Antibody substitutions against a periplasmic binding protein domain

What stands out on this target surface is a phenylalanine, displayed on a helix where several of the antibody's side chains can gather around it. A short walk away, on a strand, sits a glutamate that offers a negative charge. The target is a periplasmic binding protein domain-containing protein from an Acidobacteriota bacterium, possibly one domain of a longer chain. The binder is an antibody Fv, a heavy and a light variable domain.

Target sequence: MICRMKRLRVVVSLITQDNDFQVEQAAAAEDAARKLGVDVEILYADSDSIQQSQQVLSFVKAKPESRPDGIILEPVGGPALPQVARAAVAENIAWVVLNRDIGYVKELRNKFSAPFFL

Starting antibody, heavy and light chains: VH: EVQLQQSGPELVKPGASVKISCKASGYTDTFQHFNWVKQSPEKSLEWIGEMKELILKATYNQNFKAKATLTVDQSSSTAYMQLKSLTSEDSAVYYCARLFRPFIFSNPPEPDVWGTGTTVTVSS VL: DIQMTQSPASLSASVGATVTITCRTSENLGIRVAWYQQRQGKSPQLLVYAVDNLADGVPSRFSGSGSGTQYSLKINSLQSEDVARYYCQHHGYRHVTFGGGTQLEIK

The phenylalanine is Phe59 and the glutamate is Glu41. Binder residues carry the prefix H: or L: for heavy or light chain, target residues carry none, and numbering runs sequentially along each chain. All structures and outcomes below are computed, not measured, so they are predictions, and whether any of these antibodies really binds is unknown.

In the starting model, H:Phe31, H:Leu54, H:Ile55 and H:Phe105 all pack on Phe59, while H:Lys52 forms a salt bridge with Glu41. H:Phe103 lies against Arg34 and Asp39, and the light chain covers the helix around Glu30. This antibody is the first baseline. Each mutant is compared with the baseline of the moment and replaces it only if it is predicted to be better.

Does the H:L54D mutant, changed in CDR-H2, lose or gain affinity relative to the baseline?
Result: It is predicted to lose affinity, so the baseline stays. H:Leu54 packs on Ser58, Phe59 and Ala62. The model gives no reliable placement for H:Asp54, so its contacts cannot be read. A likely reason is that a charged side chain is a poor replacement for a greasy one beside Phe59 and Ala62.

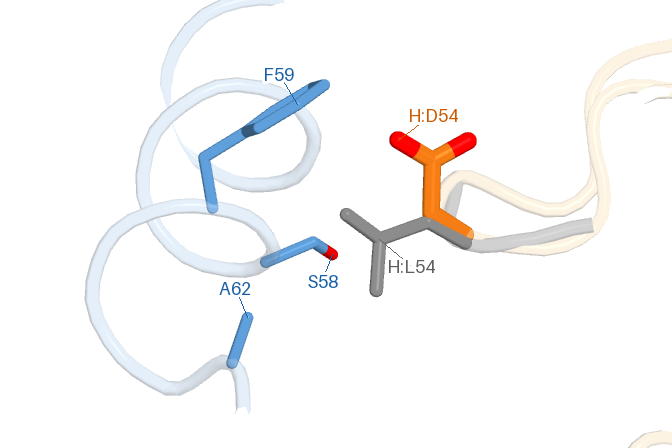
H:L54D laid onto the earlier design's pose, with the old side chain in gray, the new one in orange and target residues Ser58, Phe59 and Ala62 in blue. Here and below, any dashes link polar atoms that lie close in one sampled model; the description keeps to bonds found in a majority of the models.

Does H:K52L/L:I31V, one substitution in CDR-H2 and one in CDR-L1, strengthen or weaken the complex with the target?
Result: It weakens it, according to the prediction, and the baseline is kept. H:Lys52 forms the salt bridge with Glu41, and L:Ile31 packs on Arg34. Neither new side chain is placed with confidence. Leucine has no charge to offer Glu41, which probably matters, but the two substitutions arrive together and their shares cannot be separated.

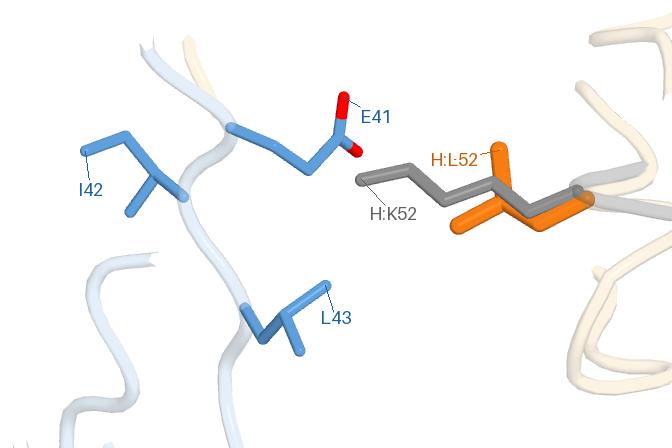
H:K52L laid onto the earlier design's pose, near target residues Glu41, Ile42 and Leu43.

How does H:F105I, in CDR-H3, rate as a modification to the binder's binding?
Result: Harmful, most likely, and the baseline is unchanged. H:Phe105 has a broad set of neighbours: Arg9, Val10, Val11, Glu41, Phe59 and Pro68. No trustworthy pose emerges for H:Ile105. Isoleucine is still hydrophobic, but it is smaller and lacks the aromatic ring, so it may cover this patch less well.

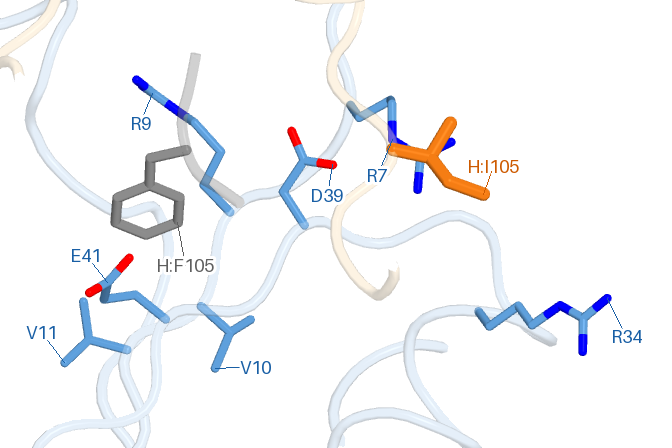
H:F105I laid onto the earlier design's pose, near target residues Arg7, Arg9, Val10, Val11, Arg34, Asp39 and Glu41.

Does the H:I55W/L:Y93D mutant, altered in CDR-H2 and CDR-L3, lose or gain affinity relative to the baseline?
Result: It is expected to lose affinity, and the baseline carries on as before. H:Ile55 packs on Gln55 and Phe59, and L:Tyr93 packs on Ala26, Ala27, Glu30 and Tyr44. The modelled positions of both replacements are too uncertain to interpret. One plausible problem is the new negative charge of L:Asp93 close to Glu30, though the pair does not show which substitution does the damage.

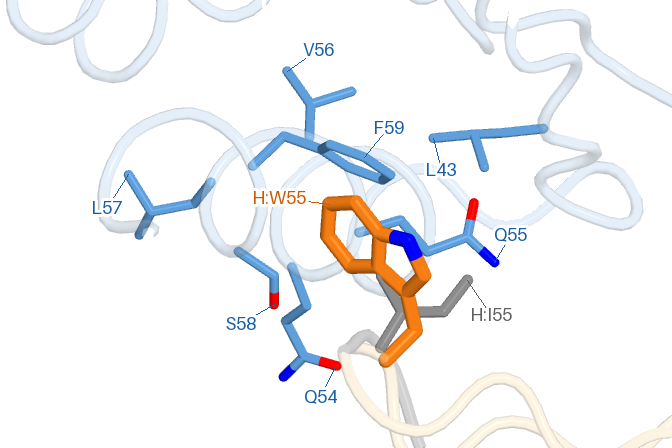
H:I55W laid onto the earlier design's pose, near target residues Leu43, Gln54, Gln55, Val56, Leu57, Ser58 and Phe59.

Does H:F31Y/H:F103L, in CDR-H1 and CDR-H3, strengthen or weaken the complex with the target?
Result: The model expects it to weaken the complex, so the baseline remains. H:Phe31 packs on Phe59. H:Phe103 packs on Arg7, Ala33, Arg34, Val38 and Asp39, and its backbone hydrogen-bonds with the backbone of Val40. The new contacts are not resolved. Leucine at 103 is smaller and not aromatic, which may cost some packing, but this pair alone cannot assign the loss.

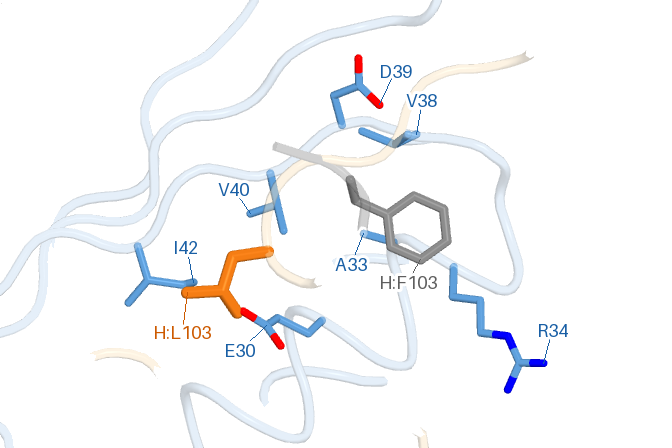
H:F103L laid onto the earlier design's pose, near target residues Glu30, Ala33, Arg34, Val38, Asp39, Val40 and Ile42.

How does H:F103H/L:I31L, in CDR-H3 and CDR-L1, rate as a modification to the binder's binding?
Result: Harmful, by the model's estimate, and the baseline holds. The starting contacts are those already described: H:Phe103 on the patch from Arg7 to Asp39, and L:Ile31 on Arg34. Neither substituted residue settles into a dependable pose. Histidine keeps a ring but is more polar than phenylalanine, which may suit this packing role less. The light-chain substitution could also contribute.

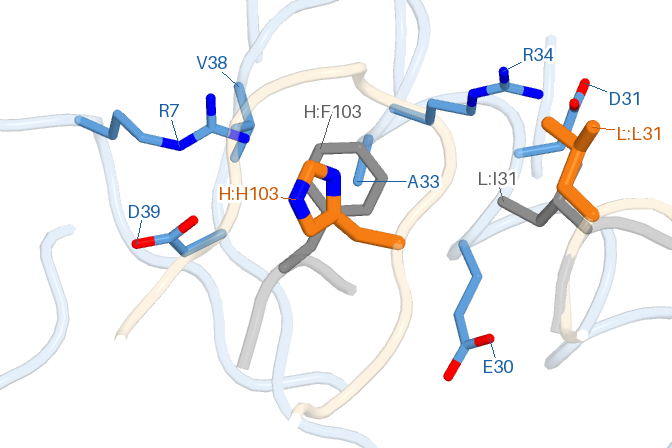
H:F103H and L:I31L laid onto the earlier design's pose, near target residues Arg7, Glu30, Asp31, Ala33, Arg34, Val38 and Asp39.

Does the H:F31Y mutant, with its single substitution in CDR-H1, lose or gain affinity relative to the baseline?
Result: It is predicted to gain affinity, and it becomes the new baseline. H:Phe31 packs on Phe59, whereas H:Tyr31 makes only a slight contact with Ser66. Elsewhere, H:Phe103 now packs on Glu30. The side chain's own contacts do not account for the gain; tyrosine's added polarity may simply suit this mixed surface better. Because this substitution is favourable alone, suspicion for the earlier loss of H:F31Y/H:F103L shifts towards H:F103L.

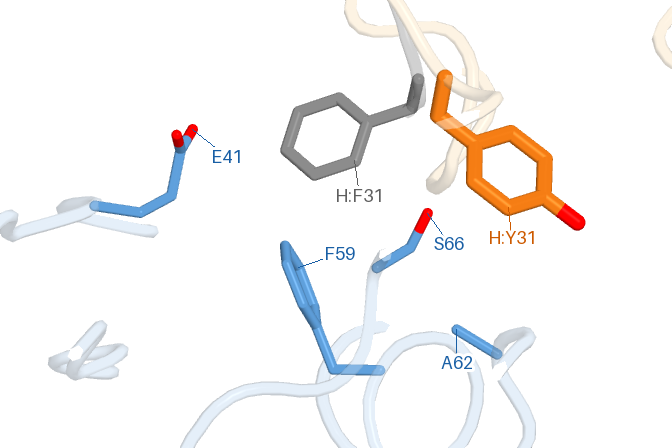
H:F31Y near target residues Glu41, Phe59, Ala62 and Ser66.

Does H:K52R, in CDR-H2, strengthen or weaken the complex with the target?
Result: It is predicted to strengthen it, and the baseline now carries H:Arg52 along with H:Tyr31. H:Lys52 has a salt bridge with Glu41. H:Arg52 keeps that bridge and adds a hydrogen bond to the backbone of Ile42, while L:Arg94 gains a salt bridge with Asp46. Arginine holds the same positive charge but has more hydrogen-bonding capacity, which probably helps.

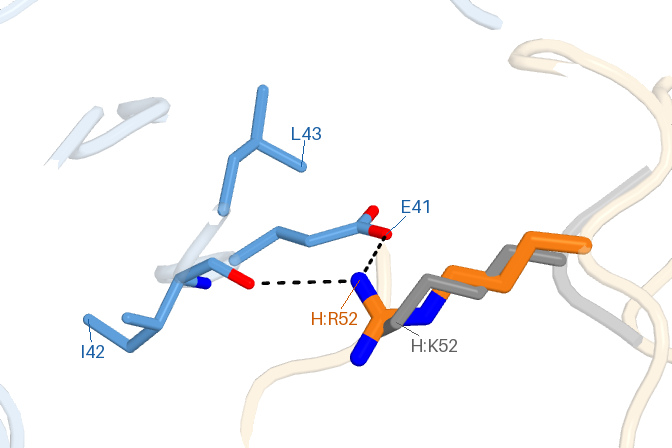
H:K52R near target residues Glu41, Ile42 and Leu43.

How does H:L54V/H:S106D, in CDR-H2 and CDR-H3, rate as a modification to the binder's binding?
Result: Strongly harmful, in the model's judgement, and the baseline is not replaced. H:Leu54 packs on Ser58, Phe59 and Ala62, and H:Ser106 lightly contacts Asp39. Both replacements lack a clear modelled position. Putting a second negative charge near Asp39 is a likely liability, but the smaller valine may share the blame.

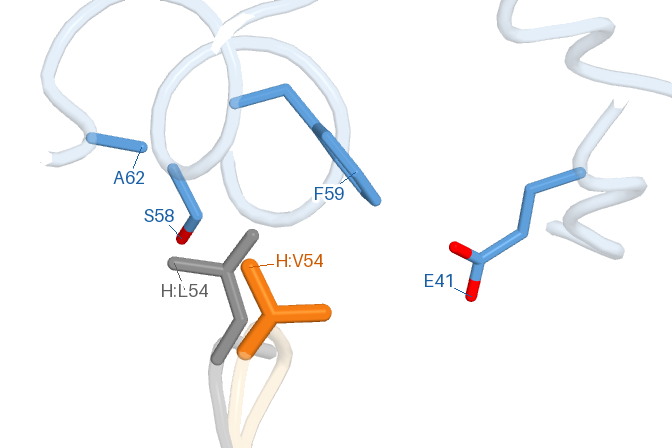
H:L54V laid onto the earlier design's pose, near target residues Glu41, Ser58, Phe59 and Ala62.

Does the H:T30D/H:Y31N mutant, with two neighbouring substitutions in CDR-H1, lose or gain affinity relative to the baseline?
Result: It is predicted to gain affinity by a large margin, and both substitutions enter the baseline. H:Thr30 only grazes Glu65 and Ser66. H:Asp30 packs on Lys63, hydrogen-bonds to its backbone, and bonds to Ser66 through both its side chain and its own backbone. H:Tyr31 packs on Lys63 and Ser66, while H:Asn31 hydrogen-bonds to Glu41 and packs on Phe59. L:Arg94 trades its contacts with Tyr44 and Asp46 for a hydrogen bond to the backbone of Gln17. Two small polar side chains seem to fit this polar edge well, but the gain belongs to the pair.

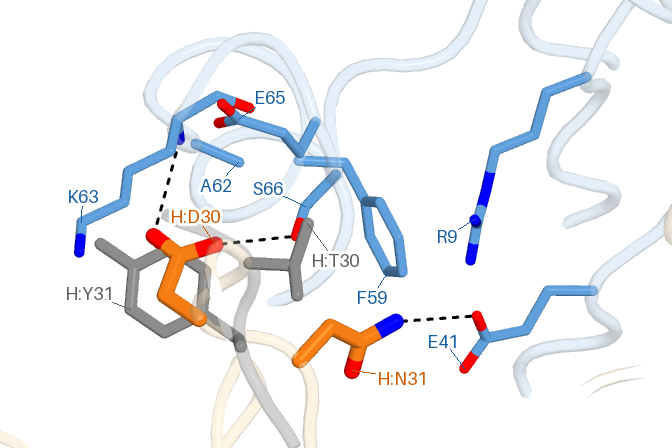
H:T30D and H:Y31N near target residues Arg9, Glu41, Phe59, Ala62, Lys63, Glu65 and Ser66.

Does H:N31F, which puts the original residue back in CDR-H1, strengthen or weaken the complex with the target?
Result: It is predicted to weaken it severely, and the baseline keeps H:Asn31. The asparagine's hydrogen bond to Glu41 and its packing on Phe59 both vanish, and H:Phe31 packs on Ser66 instead. H:Asp29 also loses its packing on Glu65. Phenylalanine's side chain cannot hydrogen-bond to Glu41, a probable part of the loss. With H:Asp30 beside it, asparagine is clearly preferred here.

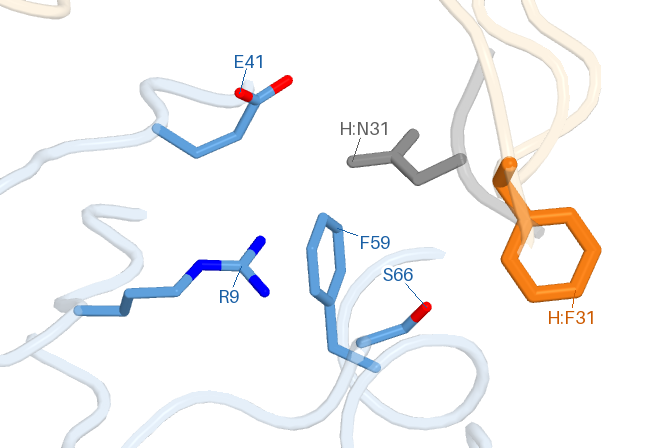
H:N31F near target residues Arg9, Glu41, Phe59 and Ser66.

How does H:K57S, in CDR-H2, rate as a modification to the binder's binding?
Result: Neutral, most likely, and the baseline retains H:Lys57. The lysine hydrogen-bonds to the backbone of Tyr44 and forms a salt bridge with Asp46, while H:Ser57 makes only a faint contact with Gln55. Meanwhile L:Arg94 gives up its bond to Gln17, returns to Tyr44 and forms its own salt bridge with Asp46. One positive charge seems to stand in for another, which may explain the balance.

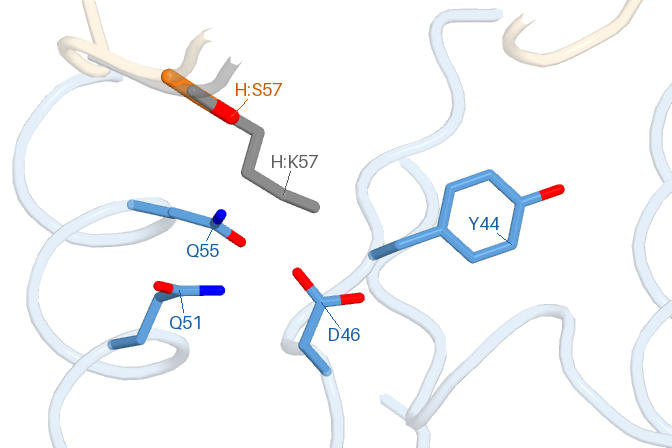
H:K57S near target residues Tyr44, Asp46, Gln51 and Gln55.

Does the H:I55Y mutant, in CDR-H2, lose or gain affinity relative to the baseline?
Result: It is predicted to lose affinity, and H:Ile55 stays in the baseline. The isoleucine packs on Gln55 and Phe59. H:Tyr55 keeps both contacts, adds packing on Leu43 and hydrogen-bonds to Glu41, and H:Ser106 now packs on Arg7. These contacts do not explain the loss. The lesson is that a longer list of contacts does not guarantee a better prediction.

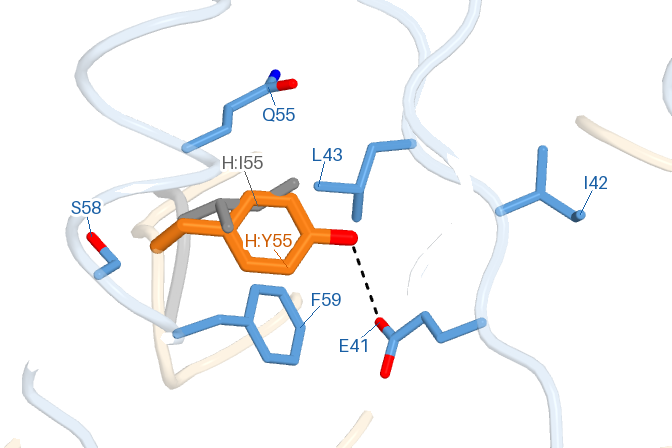
H:I55Y near target residues Glu41, Ile42, Leu43, Gln55, Ser58 and Phe59.

Does H:K57Q/L:G30K, in CDR-H2 and CDR-L1, strengthen or weaken the complex with the target?
Result: It strengthens it, the model predicts, and both substitutions join the baseline. H:Gln57 keeps the hydrogen bond to the backbone of Tyr44 but not the lysine's salt bridge with Asp46, which L:Arg94 takes up while also packing on Tyr44. L:Arg94 loses its bond to Gln17. Position L:30 has no steady target contact before or after. Glutamine's polar side chain probably helps preserve the Tyr44 bond, but the improvement cannot be credited to either substitution alone.

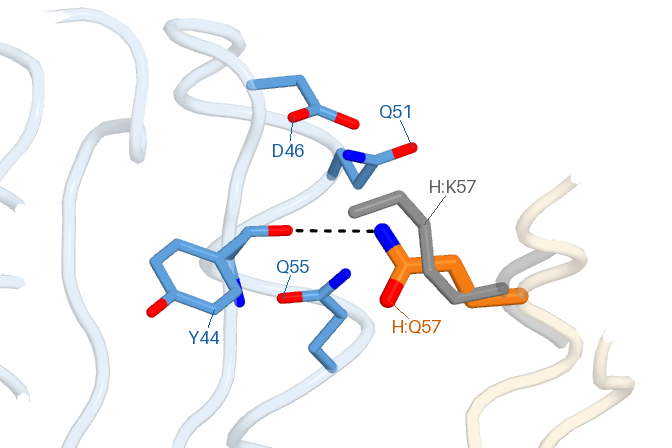
H:K57Q near target residues Tyr44, Asp46, Gln51 and Gln55.

How does H:L54V, tried alone in CDR-H2, rate as a modification to the binder's binding?
Result: Harmful, most likely, and the baseline keeps H:Leu54. Valine still packs on Ser58 and Phe59 but loses Ala62, perhaps because it is shorter. Nearby, H:Asp30 loses its packing on Lys63 and its side-chain hydrogen bonds to the Lys63 backbone and to Ser66. It gains a salt bridge with Lys63 but also sits close to the like charge of Glu65. H:Asp29 gains a salt bridge with Arg9, yet the prediction is still worse overall.

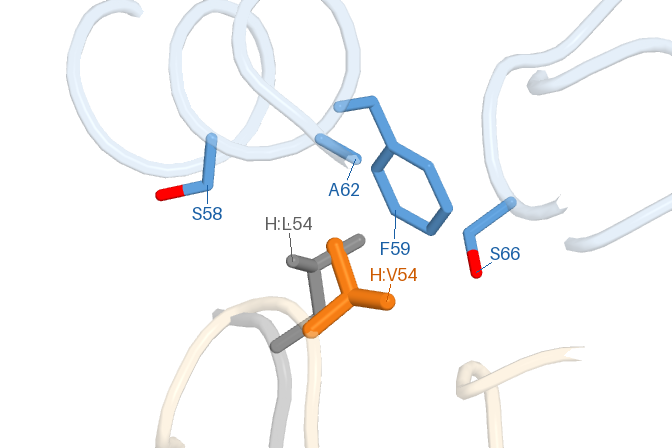
H:L54V near target residues Ser58, Phe59, Ala62 and Ser66.

The best design overall is therefore the baseline carrying H:T30D, H:F31N, H:K52R, H:K57Q and L:G30K, predicted to be far better than the starting antibody.

Final antibody, heavy and light chains: VH: EVQLQQSGPELVKPGASVKISCKASGYTDDNQHFNWVKQSPEKSLEWIGEMRELILQATYNQNFKAKATLTVDQSSSTAYMQLKSLTSEDSAVYYCARLFRPFIFSNPPEPDVWGTGTTVTVSS VL: DIQMTQSPASLSASVGATVTITCRTSENLKIRVAWYQQRQGKSPQLLVYAVDNLADGVPSRFSGSGSGTQYSLKINSLQSEDVARYYCQHHGYRHVTFGGGTQLEIK

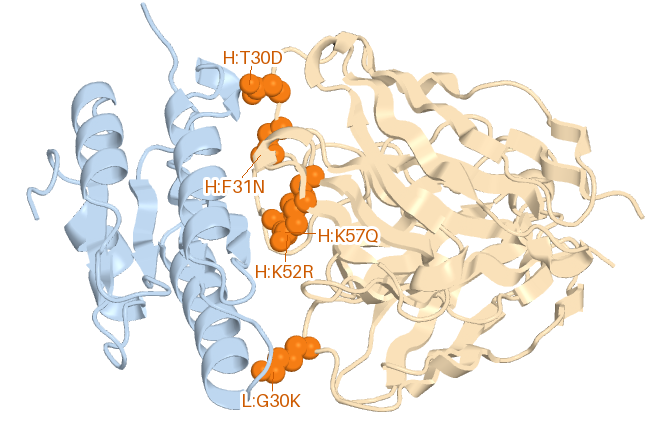
The whole final complex, with the target in pale blue, the binder in pale orange and the side chains that differ from the start as orange spheres.

What does this target want from a binder?
Result: The predictions favor a positive charge facing Glu41, with arginine at H:52 better than lysine. H:His33, H:Asn31 and H:Arg101 also engage Glu41 in the final model. Around Phe59, they favor leucine at H:54, since aspartate and valine each do worse alone, and isoleucine at H:55, where tyrosine alone does worse and tryptophan appears only in a losing pair.

In CDR-H1, small polar residues are favored: aspartate at H:30 near Lys63 and Ser66, although it is tested only alongside asparagine at H:31. Asparagine at H:31 clearly beats phenylalanine once that aspartate is present. At H:57, the positive charge appears dispensable while L:Arg94 can reach Asp46; glutamine does well, but only together with L:G30K.

In CDR-H3, phenylalanine is worth keeping at H:105, and probably at H:103, where both replacements are tested in pairs. On the light chain, L:Arg32 pairs with Glu30 and L:Tyr93 contacts the same helix. The roles of L:Ile31 and L:Tyr93 remain less certain, because they are changed only in company. What to avoid is a charge in the greasy contact at H:54 and, more tentatively, added negative charge near Asp39 or Glu30.